The target was a DUF3168 domain-containing protein.

Target sequence: MEEKEKLTIQDAGNAQKGILALALAYPDYPKLFKADNTTIRWNSVNTDRSIGLFPMQGAVYLKKYVSGSYVAQMPFQMVYKCAPTTNKASIEAQDMLNSLAAWMEESGIEFKDPHLTLQSIARTSPVFGSEQDDKTVMYAVNMQLKYFYKK

Starting binder: GSAEEAERQRRIAERVLEEQGAPSVLRIQFRSLAARGLFSMKEFIASLEFVARQAKDDGDLRDLYEATERILAALRAQ

Structure prediction before any mutation:
Amino acid sequence: MEEKEKLTIQDAGNAQKGILALALAYPDYPKLFKADNTTIRWNSVNTDRSIGLFPMQGAVYLKKYVSGSYVAQMPFQMVYKCAPTTNKASIEAQDMLNSLAAWMEESGIEFKDPHLTLQSIARTSPVFGSEQDDKTVMYAVNMQLKYFYKK
Amino acid sequence: GSAEEAERQRRIAERVLEEQGAPSVLRIQFRSLAARGLFSMKEFIASLEFVARQAKDDGDLRDLYEATERILAALRAQ
Repeated sequence: MEEKEKLTIQDAGNAQKGILALALAYPDYPKLFKADNTTIRWNSVNTDRSIGLFPMQGAVYLKKYVSGSYVAQMPFQMVYKCAPTTNKASIEAQDMLNSLAAWMEESGIEFKDPHLTLQSIARTSPVFGSEQDDKTVMYAVNMQLKYFYKK
Repeated sequence: GSAEEAERQRRIAERVLEEQGAPSVLRIQFRSLAARGLFSMKEFIASLEFVARQAKDDGDLRDLYEATERILAALRAQ
């Protein structure tokens, strides 16, 4: 009988803002970062201990129906940049991204526009790392927001 | 500490969120913290402070920032 609260966004044009807001609501950041100055930004990431969310390329429409209804997506990548000095720190960074992704998948969003229905927020890749220089690694996971528009 | 104190803190936070008309993102955050063991007002305030810091200078997040600061003020007044 428990009703699950979901983040509500106006329409698909606000999907990026909605995804950013949903990521900001992840409750474990303070445990992970201890009141530091970690940032979460759209289309950018700072030099250390920061999270960026980036749009990814891909077809907007996955399926169009004769009625004018369609299934669409907004693919995005979540990136965490840090300078791990131990294997433990590296594993913890990957675990954080996996936990954030899982939380977003389970939380979901809803649309104020009654024509729109969320189909999923889902990971489309495992977490992977990319070394940037001697000290930093960018950990990333690919995500997909998928929704249905009913004409 | 105790389960009774945790439940008291949870109810206070829930009341403040309702009275202040909290946006859904903050209600979701509250529910996540409330669902995983003994609720801590200190942890919830820390989570809200993180949100406020992220939203402070981002024009796209101005409404979130203002709501978060309003809720923080109300929680601290308890």

All structures and outcomes below were computed predictions, and none was tested in the laboratory.

Round 1 made R36M in a binder loop, and predicted affinity was lower than for the starting design. R36 had formed a salt bridge with target D28, which neutral methionine could not replace. That loss may have mattered, but the variant could not be placed reliably on the target.

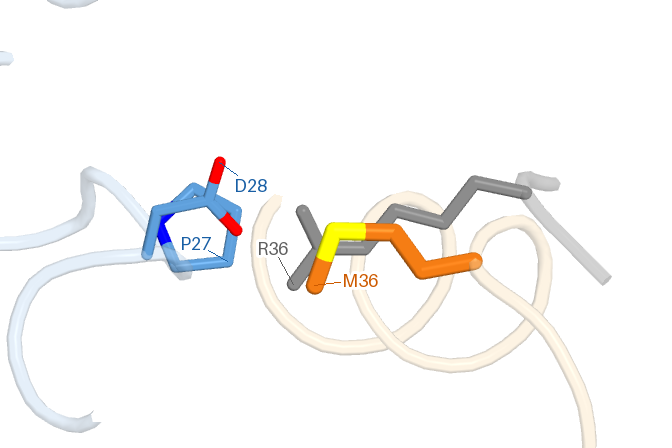
R36M is shown near target P27 and D28, with the old side chain gray, the new one orange and target residues blue. Here and below, any dashes link polar atoms that lie close in one sampled model; the discussion ignores those that don't recur across predictions.

Round 2 combined S24F and S32A in helix 2, and the pair scored above the start, becoming the parent sequence. S24 had touched target E5 and hydrogen-bonded to the backbone of K6 and T8, whereas F24 lay against target I109 and E110. A32 rested on target W103, which serine had only grazed. Better nonpolar contact probably helped, though neither edit could be credited alone.

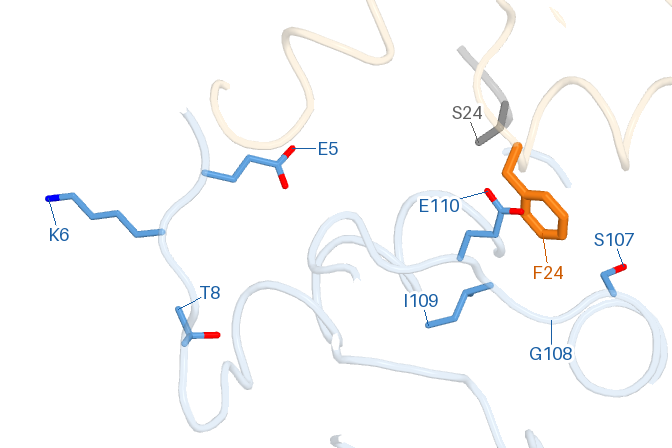
S24F is shown with target E5, K6, T8, I109 and E110.

In round 3, the loop edit L61F was disfavored by the calculation. Leucine had contacted target L20, and phenylalanine reached K17 and A21 as well. However, binder L64 lost target A21 and binder V25 lost target L22, suggesting that the ring gained contacts at its neighbors' expense.

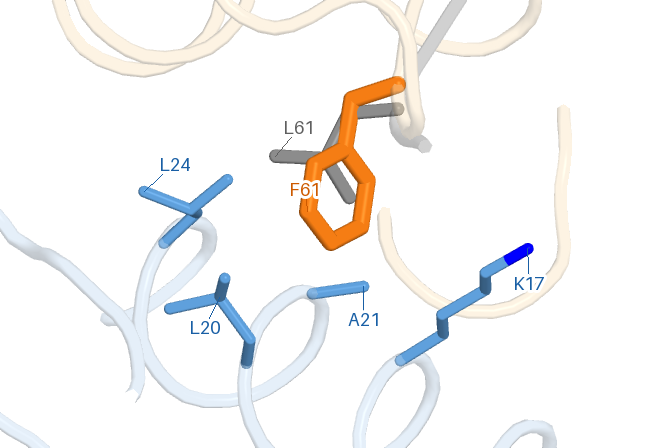
L61F is shown with target K17, L20, A21 and L24.

Round 4 tried L61Y, which also scored below the parent sequence. Tyrosine touched target K17 and L20, but binder L64 again lost target A21, and binder D63 lost its salt bridge to target K112. The site seemed to suit leucine better than an aromatic ring, and L61 stayed.

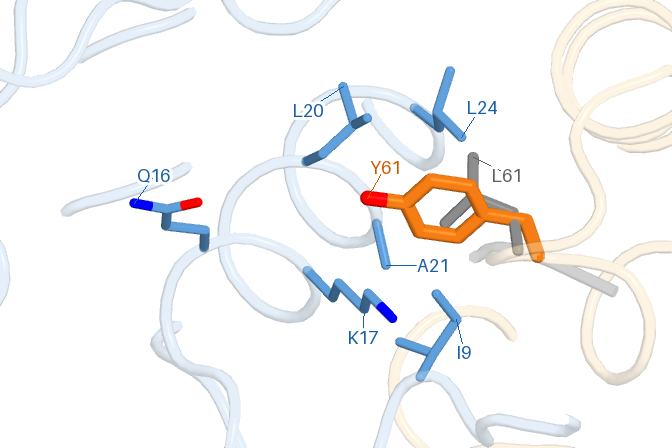
L61Y is shown with target Q16, K17, L20 and A21.

Round 5 paired Q29R in helix 2 with L61F, and predicted affinity was far lower. Q29 had hydrogen-bonded to the backbone of target A25. Arginine bonded instead to the backbone of target L24 and Y26 and came near the like-charged K34. F61 met target L20, A21 and L24, and the binder shifted position. Repulsion may have added to the cost already seen for L61F.

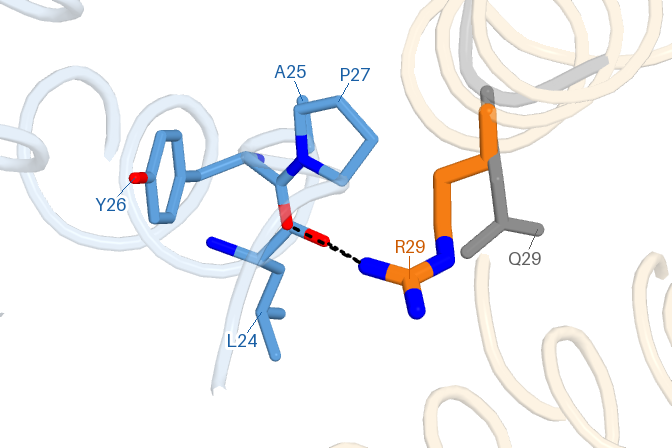
Q29R is shown with target L24 through P27, the old binder overlaid on the new pose.

Round 6 made E43Q in helix 3 and left predicted affinity about the same, so it was not kept. Glutamate had formed a salt bridge with target K31, while glutamine only brushed target P27 and D28. That ion pair apparently contributed little, as is common when water competes for the charges.

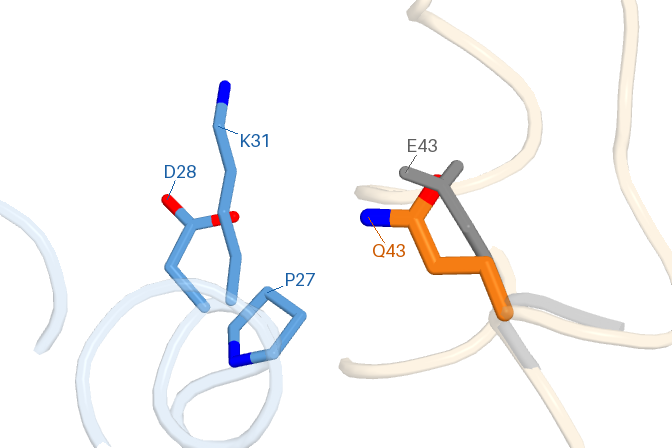
E43Q is shown with target P27, D28 and K31.

With A32I in helix 2, the round 7 design was predicted to bind more weakly. Both side chains contacted target W103, but with isoleucine, binder Q29, Q54 and D63 lost contacts with target A25, T39 and K112, respectively. The branched side chain was perhaps too bulky for close approach to the tryptophan.

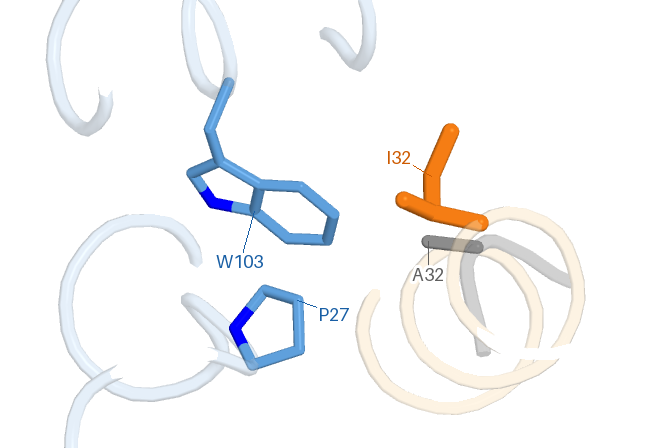
A32I is shown with target P27 and W103.

Round 8 joined R27L in helix 2 to Q54F in helix 3 and scored below the parent sequence. L27 gave up arginine's salt bridge to target E110 and found no lasting partner. F54 lay against target L24, Y29, T39 and I40 but lacked glutamine's hydrogen bonds to R41 and the backbone of T38 and I40. Either polar loss could have been responsible.

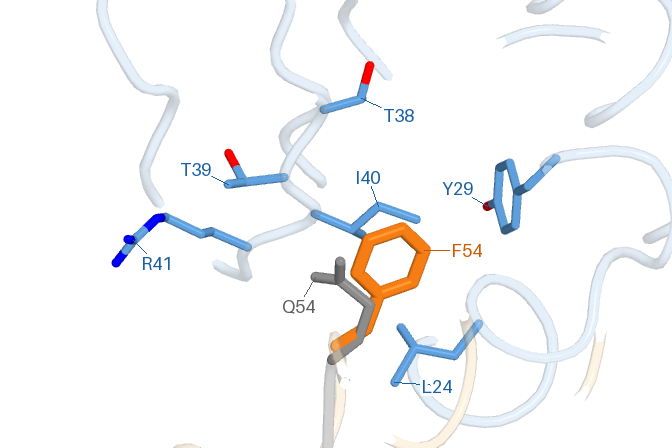
Q54F is shown with target L24, Y29 and T38 through R41.

In round 9, S47A in helix 3 was favored by the calculation and entered the parent sequence. Serine had hydrogen-bonded to the backbone of target P27, while alanine made only glancing contact with P27 and P30. The contacts did not explain the gain, though alanine's preference for helices might have contributed.

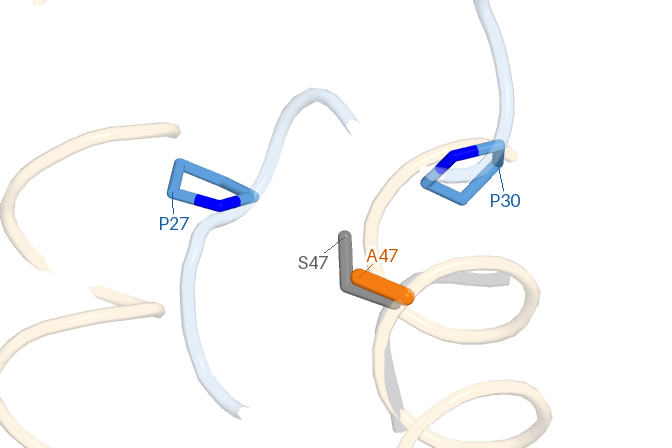
S47A is shown with target P27 and P30.

Round 10 made I28Q in helix 2, and the design was predicted to bind more tightly, so the edit was carried forward. Isoleucine had leaned on target W103 and S107. Glutamine kept the S107 contact and added a hydrogen bond to its backbone, plausibly satisfying a polar group that a hydrocarbon could not.

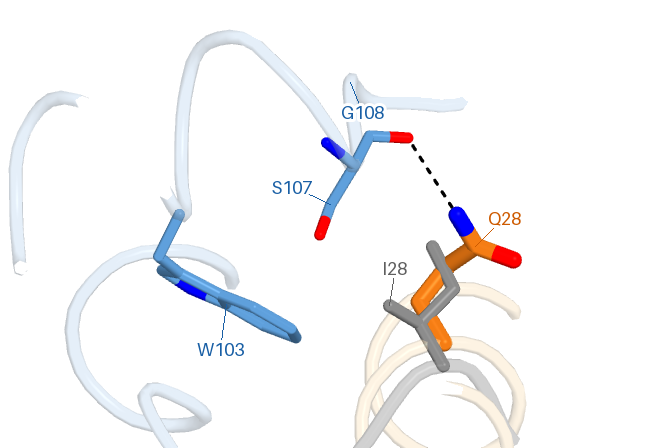
I28Q is shown with target W103, S107 and G108.

The loop edit D58F in round 11 scored level with the parent sequence and was set aside. Aspartate had scarcely reached target L20, whereas phenylalanine settled against L20 and I40. Salt bridges from binder R53 to target D36 and from binder D60 to target K17 disappeared, possibly cancelling the benefit.

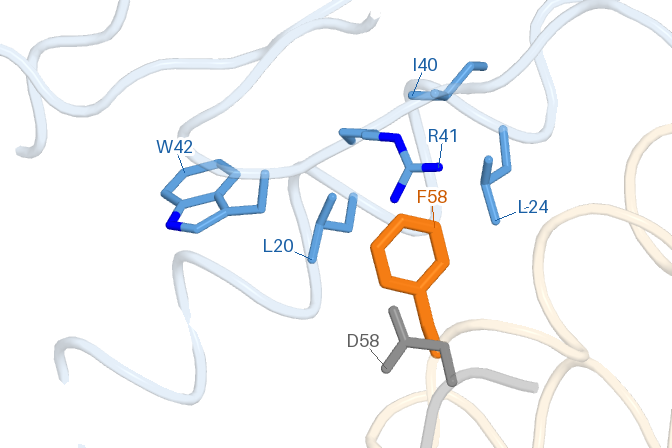
D58F is shown with target L20, L24, I40 and W42.

Round 12 combined F24M in helix 2 with Q54K in helix 3, and predicted affinity hardly changed, so neither was kept. Methionine preserved the contacts with target I109 and E110 and added G108. Lysine still touched target L24 and donated hydrogen bonds to the backbone, now at D36 and T38 rather than T38 and I40. Each replacement seemed to do much the same job as its predecessor.

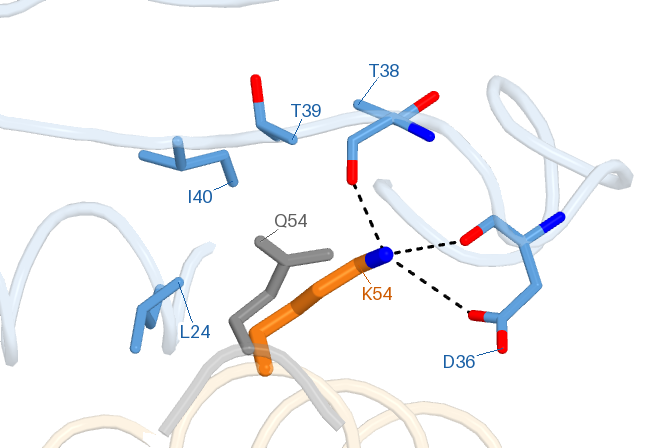
Q54K is shown with target L24, D36, T38 and I40.

In round 13, Q29E in helix 2 scored far below the parent sequence. Glutamine had fitted against target A25 and P27 and hydrogen-bonded to the A25 backbone. The variant had no dependable modelled arrangement, but a likely cause was the exchange of an amide donor for a charged group unable to donate to a carbonyl.

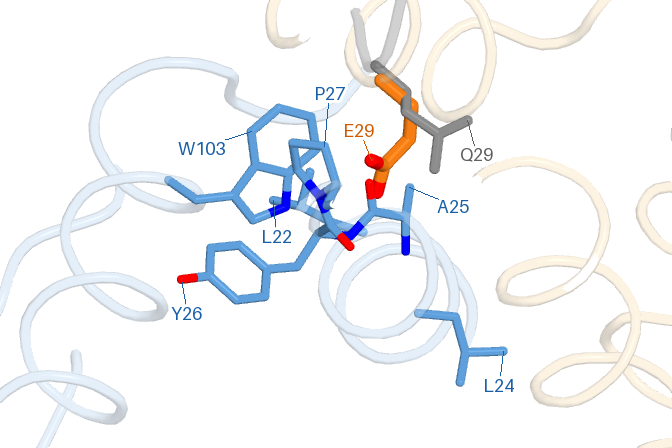
Q29E is shown with target A25, Y26, P27 and W103, the variant overlaid on the earlier design's pose.

Round 14 made F50L in helix 3 and D58E in the following loop, and the calculation had no clear preference, so the parent sequence stood. F50 had contacted target Y29 and I40, while leucine met Y29, P30 and F33. E58 reached target L20 more fully than aspartate had, but binder A46 lost target P30. Gains and losses appeared to balance.

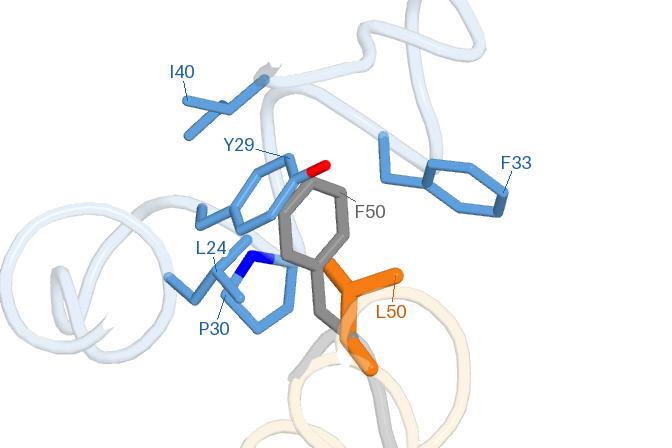
F50L is shown with target Y29, P30, F33 and I40.

Round 15 tested the loop edit D60W, which scored about the same and was not adopted. Aspartate's salt bridge to target K17 gave way to broad contact with target Q16, K17, L20 and W42. The extra surface may only have repaid the lost charge pair.

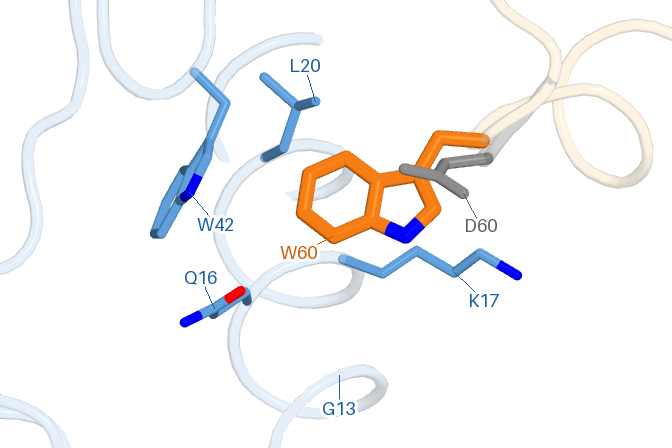
D60W is shown with target Q16, K17, L20 and W42.

In round 16, L33E in helix 2 was strongly disfavored by the calculation. Leucine had covered target P27, but glutamate held no stable contact, and binder Q29 lost its contact with P27 too. The nonpolar proline ring was presumably a poor partner for a carboxylate, which prefers water.

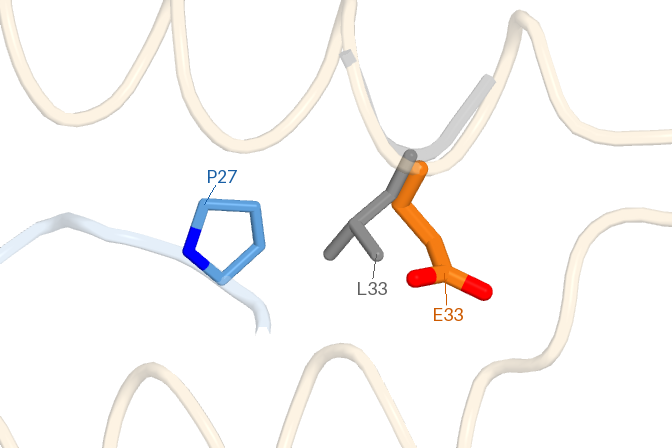
L33E is shown with target P27.

Round 17 made F24Y in helix 2, and predicted affinity was essentially unchanged, so F24 remained. Tyrosine kept the ring's contacts with target I109 and E110 and added a hydrogen bond to the S107 backbone. That bond may have been worth little more than the hydroxyl's bonds to water.

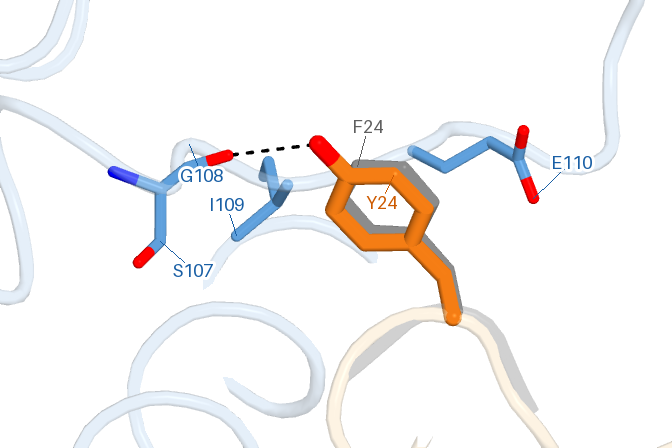
F24Y is shown with target S107 through E110.

The best design was the one from round 10, carrying S24F, I28Q, S32A and S47A. It scored far above the start, and its interface was predicted with confidence.

Final binder: GSAEEAERQRRIAERVLEEQGAPFVLRQQFRALAARGLFSMKEFIAALEFVARQAKDDGDLRDLYEATERILAALRAQ

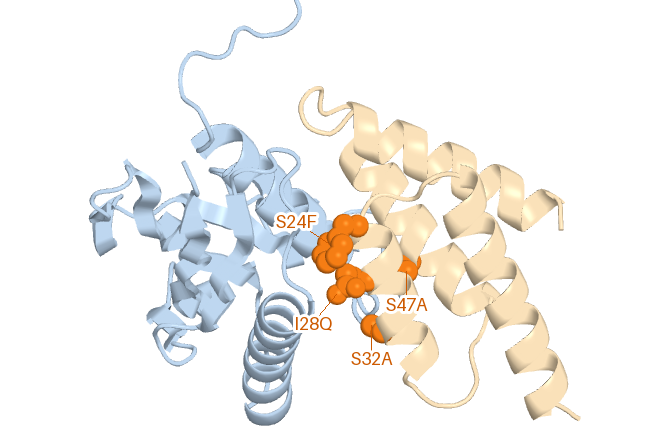
The final complex is shown with the target pale blue, the binder pale orange and side chains that differ from the start as orange spheres.

Overall, the predictions favored an interface carried by binder helices 2 and 3 and their adjoining loops. On helix 2, they favored glutamines at 28 and 29 to bond with the target backbone at S107 and A25, and leucine at 33 against target P27. They also favored a large, mostly nonpolar residue at 24 beside target I109, together with a small alanine at 32 against target W103.

On helix 3, the preferred pattern was alanine at 47, a hydrophobic residue at 50 against target Y29, and probably a hydrogen bond donor at 54 for the backbone around target T38, although 50 and 54 were changed only in paired edits. In the loops, the calculation preferred arginine at 36 opposite target D28 and leucine at 61 on target L20.

The predictions argued most strongly against charge at binder positions 29 and 33, and also against a bulky branched residue at 32 or an aromatic ring at 61. Large rings at 58 and 60 added contact without raising predicted affinity.